# A minibinder against a Tetragenococcus family 4 glycosylhydrolase

The starting design was an 85-residue minibinder that laid its first and fourth helices against a family 4 glycosylhydrolase from Tetragenococcus. All structures and binding effects described here were computed, and none was measured.

Target sequence, possibly one domain of the protein: MKKEHLQVVIAGGGSTYTPGIVQAMISSREQFPFSSLILYDIDESRNDDMFEIINYMLKKEKLADKVKLSQTSDPKKRIYWRRFYLLTITSWRYEDA

Starting binder: DSEILDAVSFQAYLIKALLGKPVAKEVNAFIKEMQKEDLSPKEAADKFEKFANKLLKDHPVSPQKKQQVKFIIKSAQANAKILEQ

Folding the sequences together gives this model.
């Protein structure tokens, strides 16, 4: 299994479930050394807040220079997500956007 | 493409990290089994979904962890659709 520049997108990244999922990703990083993490959320304000939280977590784990953290609320960016690892964090009952 | 097996392994490792030691042996065995099979992205995601639902049945967890596992299952199915394009 070859993994060189694993990129992960979290759809619904502004969700309060995101920190727990990212902690699981960090715990699994030796098996899946992701190098890029994108937080996507149509709600820009909560995505901004979560970006700062995740940034702090990465710094605390000494990963800030190994994992590129970015965010977007632009749904047009989804066309670039082909062949990326996608994690979707939406409630089962959440009617979509 | 080996990326779908990596994606299913990724989700399996996330479940192991979320649910911890009680599921670790079962998750490790699932990952090894999937590496031996020549499955389509959809077939791999379907097998992962059945496996993950059985883990939740066999290992009762908090509502929050159960929901996180359900998100991970949804993610595996979504990844399979992307890879099938």
């Amino acid at each position: 299994m070859k993994k060189e520049h694993l990129q992960v997108v979290i759809a619904g990244g502004g969700s309060t479930y995101t920190p727990g999922i990212v902690q699981a990703m960090i715990s699994s990083r030796e098996q899946f050394p992701f190098s890029s993490l994108i937080l996507y959320d149509i709600d820009e304000s909560r995505n901004d807040d979560m970006f700062e939280i995740i940034n702090y977590m990465l710094k605390k784990e000494k990963l800030a220079d190994k994992v590129k953290l970015s965010q977007t609320s632009d749904p047009k960016k989804r066309i670039y997500w082909r062949r990326f690892y996608l994690l979707t964090i939406t409630s089962w009952r959440y009617e979509d956007a | 493409d080996s990326e779908i097996l990596d994606a299913v392994s990724f989700q399996a490792y996330l479940i192991k990290a979320l649910l911890g030691k009680p599921v670790a042996k079962e998750v490790n065995a699932f990952i090894k089994e999937m590496q031996k099979e020549d499955l389509s992205p959809k077939e791999a995601a379907d097998k992962f979904e059945k496996f993950a639902n059985k883990l939740l049945k066999d290992h009762p967890v908090s509502p929050q962890k159960k929901q996180q596992v359900k998100f991970i299952i949804k993610s595996a199915q979504a990844n399979a659709k992307i890879l099938e394009q």

On binder helix 1, F10 and L14 shared a hydrophobic patch around target M25 and L87. Helix 4 ran from target Y17 along the L86–T88 strand, where binder S75 and N79 hydrogen-bonded to the target backbone.

## Helix 1 beside target Q31 and F32

Trial 1 made the replacement Y13M in the binder. The tyrosine had rested against target Q31 and F32, its backbone hydrogen-bonded to S28. The result was a large predicted loss. Methionine still reached Q31 and F32, but the hydrogen bond disappeared, as did binder K74's contact with target T88. A flat ring probably seated this helix better than a flexible chain.

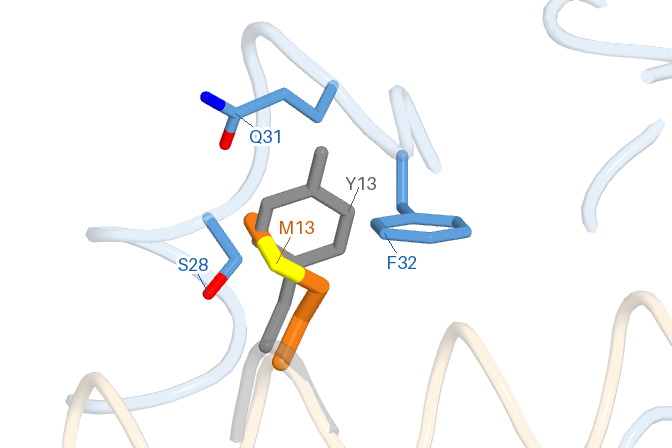
Y13M beside target S28, Q31 and F32, with the old side chain in gray, the new one in orange and target residues in blue. Throughout, dashed lines are the polar contacts of just the one model drawn; only those that persist from model to model count as bonds in the text.

## Helix 4 along the target strand

Trial 2, F71K/K74R, changed a phenylalanine lying against target Y17, I89 and T90 and a lysine touching T88. It ranked far lower than the start, and the binder could not be placed reliably. Putting a charge where the ring had been is a plausible cause, though the replacements were not separated.

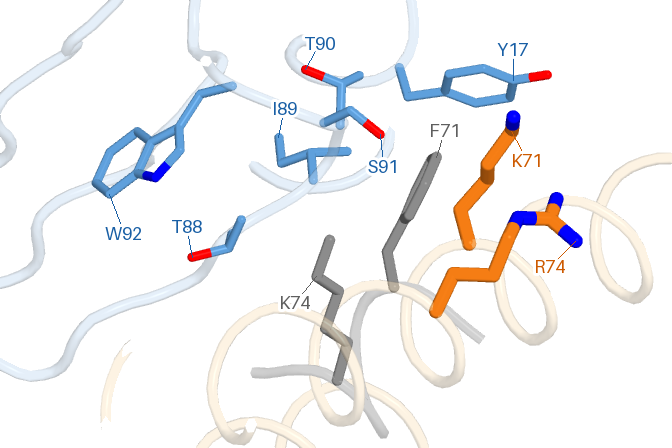
F71K/K74R with target Y17, T88, I89 and T90.

Binder S75, which touched target L87 and hydrogen-bonded to the T88 backbone, was the subject of trial 3, S75W. A large predicted loss followed, with no dependable binding geometry. Tryptophan was probably too bulky to sit so near the strand, and it lacked serine's hydroxyl.

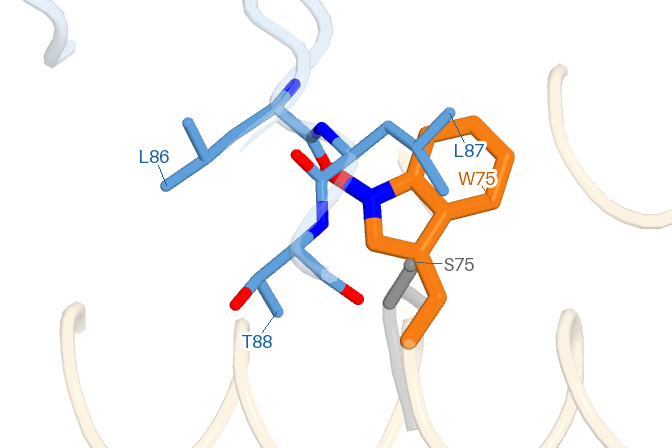
S75W with target L86, L87 and T88.

## The edges of the interface

In trial 4, E3D/K74A, the original glutamate had only grazed target Y85, while the lysine had leaned on T88. The ranking hardly moved, and the start was retained. Aspartate still grazed Y85 and alanine scarcely reached T88, suggesting that the lysine's packing contributed little.

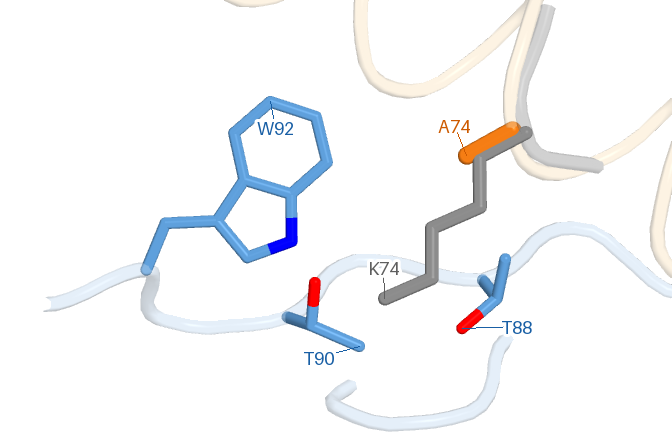
K74A with target T88, T90 and W92.

Trial 5, A29S/I82L, paired a helix 2 position lacking any persistent target contact with an isoleucine lying on target R82 and L86. There was no appreciable predicted change, and neither replacement was kept. Binder S29 stayed off the interface and L82 held only L86, so this edge appeared tolerant of a similar side chain.

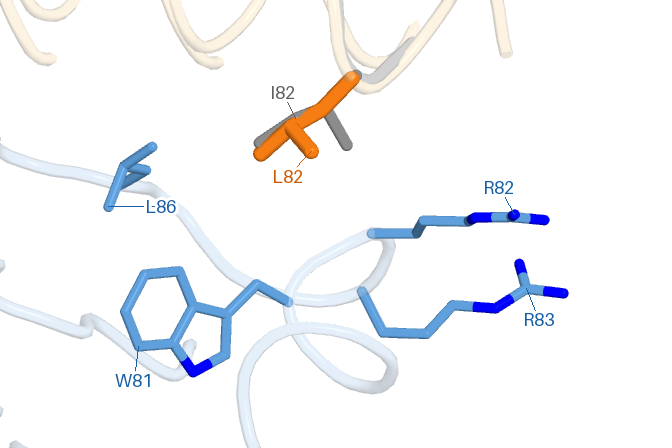
I82L with target W81, R82, R83 and L86.

## Both helices around target F84 to Y94

Trial 6 introduced D6E/A78I, where the aspartate had packed against target Y85 and the alanine had just brushed L86. It ranked higher and became the best design so far. Binder I78 reached target L87, W92 and Y94, whereas E6 only skimmed K3. The binder shifted, moving its A7 from target Y85 to F84 and drawing its F10 off V8 and Y85. Added hydrophobic burial at position 78 may have helped, but cannot be disentangled from D6E.

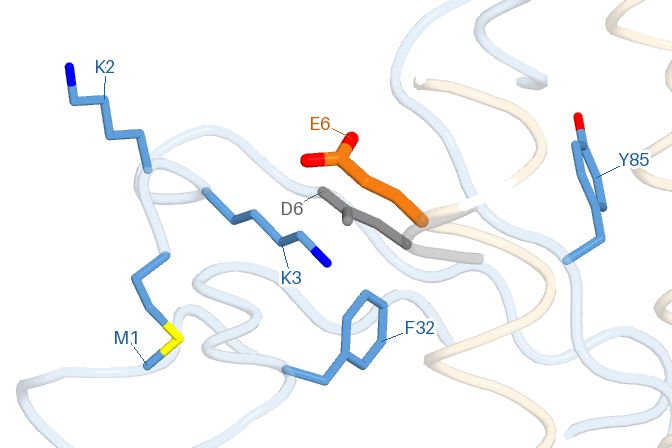
D6E with target M1, K3, F32 and Y85.

On that design, trial 7 made A7R/I78V, replacing the alanine on target F84 and the isoleucine on L87, W92 and Y94. The pair brought a predicted gain and was carried forward. Binder R7 hydrogen-bonded to the target F84 backbone and lay along Y85, while V78 met L86 and W92. The pose moved again, returning binder F10 to target Y85. Arginine's long chain and terminal donors would suit an aromatic ring beside an exposed carbonyl, although the smaller valine may also have eased the fit.

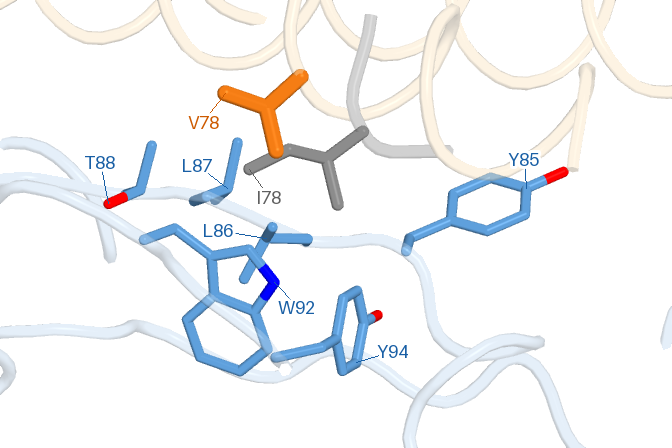
I78V with target L86, L87, W92 and Y94.

## The target helix around Y17 and A24

Trial 8, Q64R/F71V, altered two binder residues that touched target Y17, with F71 also contacting I89. This ranked far below the best design so far. R64 kept Y17 and bonded to the target T16 backbone, while V71 touched I21 and I89 but left Y17. Binder Q68 also lost its hydrogen bond to the Y17 backbone. Removing the aromatic contact may have outweighed the new bond, though either replacement could have done harm.

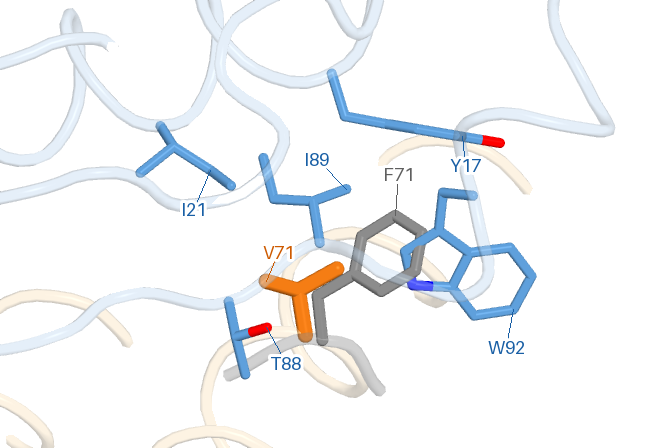
F71V with target Y17, I21 and I89.

Trial 9 combined A17L/S75V, at an alanine facing target A24 and the serine that touched L87 and bonded to T88. The predicted loss was large, and no reliable pose emerged. Valine cannot make serine's side-chain hydrogen bond, and leucine may have crowded the target helix.

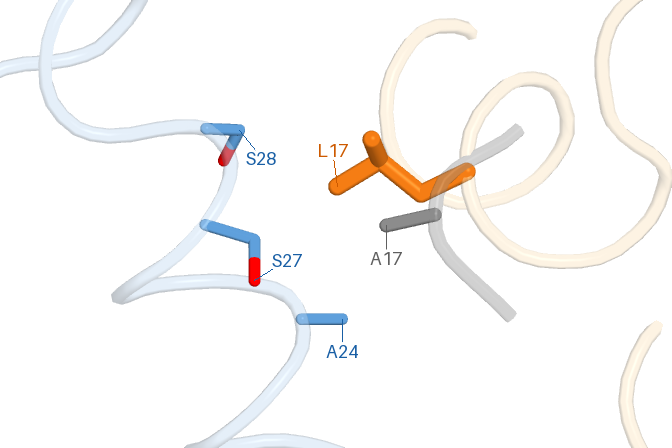
A17L with target A24, S27 and S28.

## Polar contacts at the rim and along the strand

By trial 10, E3H/Q85L, binder E3 formed a salt bridge with target K3, and binder Q85 a hydrogen bond with R82. The variant ranked far lower. Histidine made no lasting contact, leucine only brushed target R82 and Y94, and binder V78 came off L86. These basic target residues probably favored acidic or hydrogen-bonding partners, though the cost of each replacement is unknown.

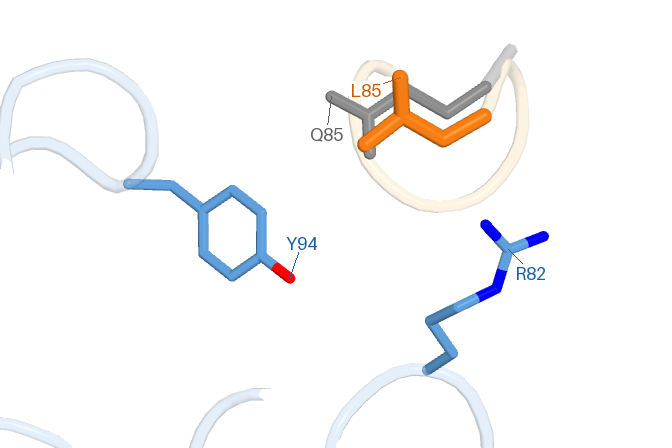
Q85L with target R82 and Y94.

Trial 11, R7S/A17L, exchanged the arginine on target F84 and Y85 and the alanine on A24. It produced a large predicted loss. Serine touched F84 without the hydrogen bond, and leucine spread across target A24, S27 and S28. Despite some new contacts elsewhere, binder F10 lost Y85, Y13 lost its bond to S28, and L18 lost A24. Both a missing arginine anchor and wedging by leucine would fit this picture.

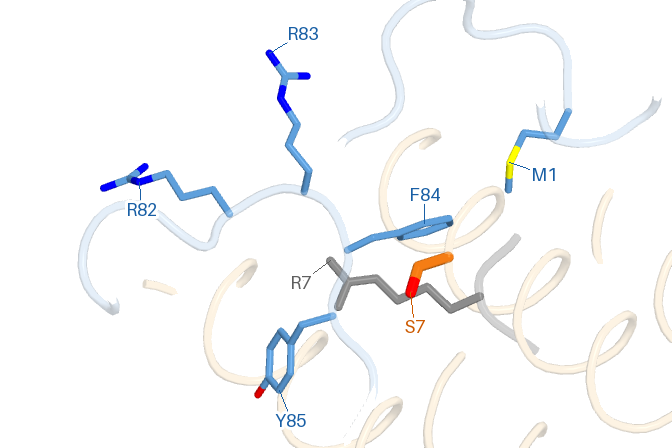
R7S with target R82, F84 and Y85.

In trial 12, Q11L/S75V, the glutamine had lightly touched target L86 and L87, and the serine had held L87 and the T88 backbone. The design fell far lower in the ranking, and its placement was uncertain. Every variant that replaced S75 had now lost a well-defined pose, which points to a need for the small hydroxyl side chain, although valine was never tested alone.

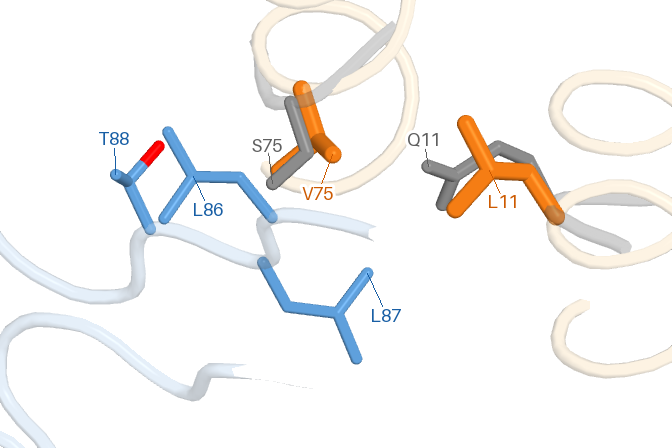
Q11L/S75V with target L86, L87 and T88.

## Helix 4 and the target's aromatic residues

Trial 13 made E3D/V78W, at the glutamate paired with target K3 and the valine against L86 and W92. It ranked lower. Aspartate preserved the salt bridge, while tryptophan lay on T88 and Y94 instead of valine's partners. Since E3D had appeared harmless in trial 4, albeit in an earlier design, excess bulk at position 78 is the likelier explanation.

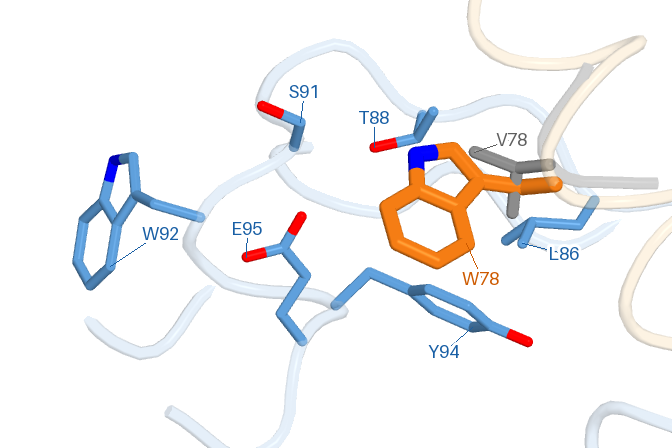
V78W with target L86, T88, W92 and Y94.

Trial 14 tested F71N alone, removing the ring that contacted target Y17 and I89. The outcome was a predicted loss. Asparagine kept I89 and bonded to the T90 backbone but did not reach Y17. Binder I72 gained target I21, while binder E6 lost a salt bridge to K3 and Y13 its bond to S28. The new hydrogen bond apparently could not repay the lost aromatic packing.

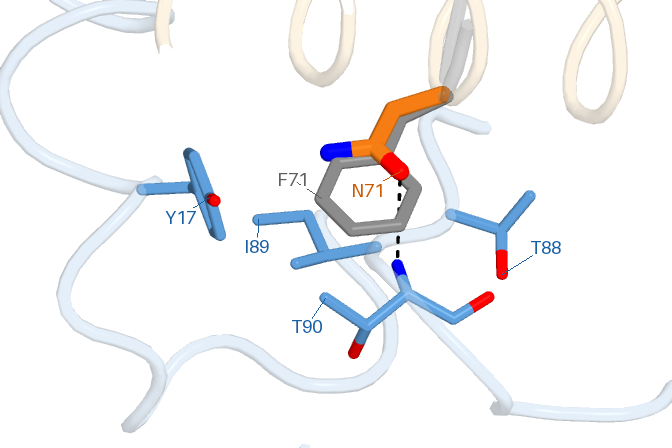
F71N with target Y17, T88, I89 and T90.

## The hydrophobic face from target L87 to Y17

Trial 15, Q11F, replaced the glutamine at the fringe of target L86 and L87. This ranked higher and became the best design so far. Phenylalanine packed against L87, although binder E6 lost its salt bridge to target K3 and V78 its contact with L86. A nonpolar ring probably covered the leucine better than a polar amide had.

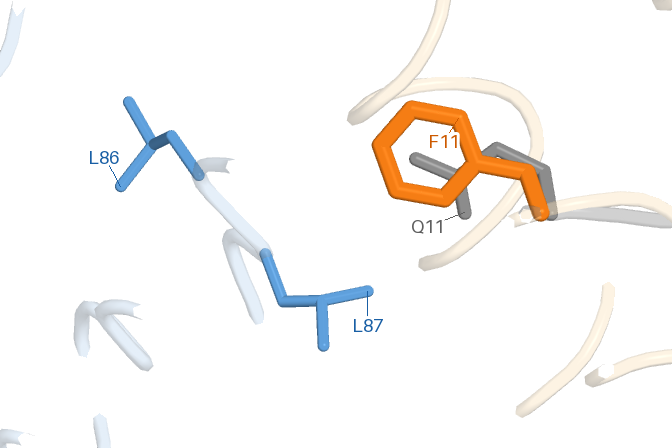
Q11F with target L86 and L87.

In trial 16, L18G removed a side chain that rested on target A24. The design ranked about level and was not adopted. Glycine scarcely touched A24, and binder Q68 lost its packing and hydrogen bond with target Y17. The contacts do not explain why this cost so little.

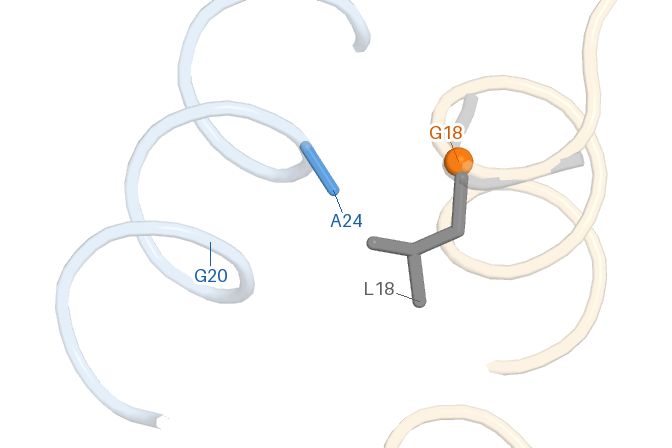
L18G with target G20 and A24.

Trial 17, F71D, put an acid in place of the ring on target Y17 and I89. It ranked lower than the best design so far. Aspartate retained only I89, and binder K74 no longer packed against target T88. As with asparagine, losing Y17 probably mattered, and a charge would be poorly accommodated beside isoleucine.

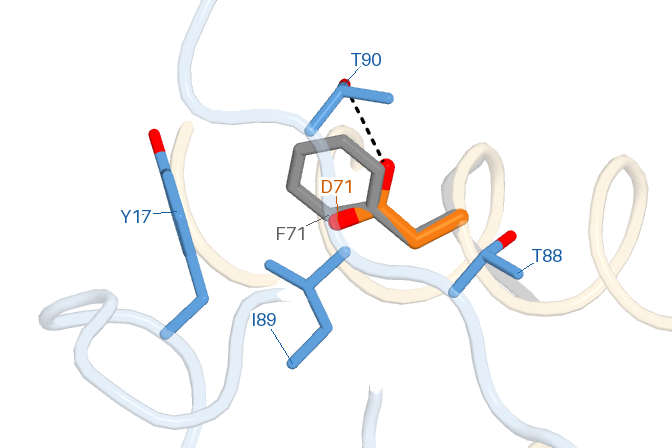
F71D with target Y17, T88, I89 and T90.

## The whole interface

The best design overall came from trial 15. It carried D6E/A7R/Q11F/A78V, ranked far higher than the start and had a confidently predicted interface.

Final binder: DSEILERVSFFAYLIKALLGKPVAKEVNAFIKEMQKEDLSPKEAADKFEKFANKLLKDHPVSPQKKQQVKFIIKSAQVNAKILEQ

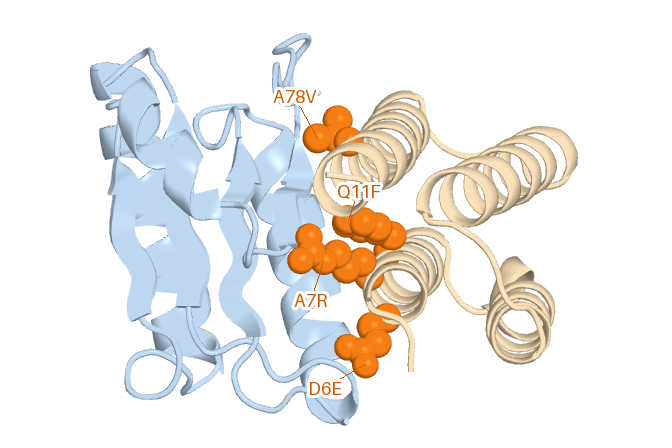
The final complex, with the target in pale blue, the binder in pale orange and side chains that differ from the start as orange spheres.

On binder helix 1, the predictions favored a hydrophobic face over target M25, F32 and L87, with phenylalanine at 11 and tyrosine at 13 each supported by a single replacement. Binder F10 and L14 lay at the center of that face but were never varied. Paired replacements suggested arginine at 7 for target F84 and Y85, an acid at 3 for K3, and a small residue at 17 opposite A24.

On helix 4, they favored phenylalanine at 71 against target Y17 and I89, and serine at 75 for the T88 backbone. Less directly, they supported a medium-sized aliphatic residue at 78 near target W92 and Y94, and a polar residue at 85 beside R82. Binder positions 18, 74 and 82 appeared more forgiving. The changes to avoid, by these predictions, were bulk at 17 or 75, tryptophan at 78, loss of the serine hydroxyl at 75, and removal of the ring at 13 or 71.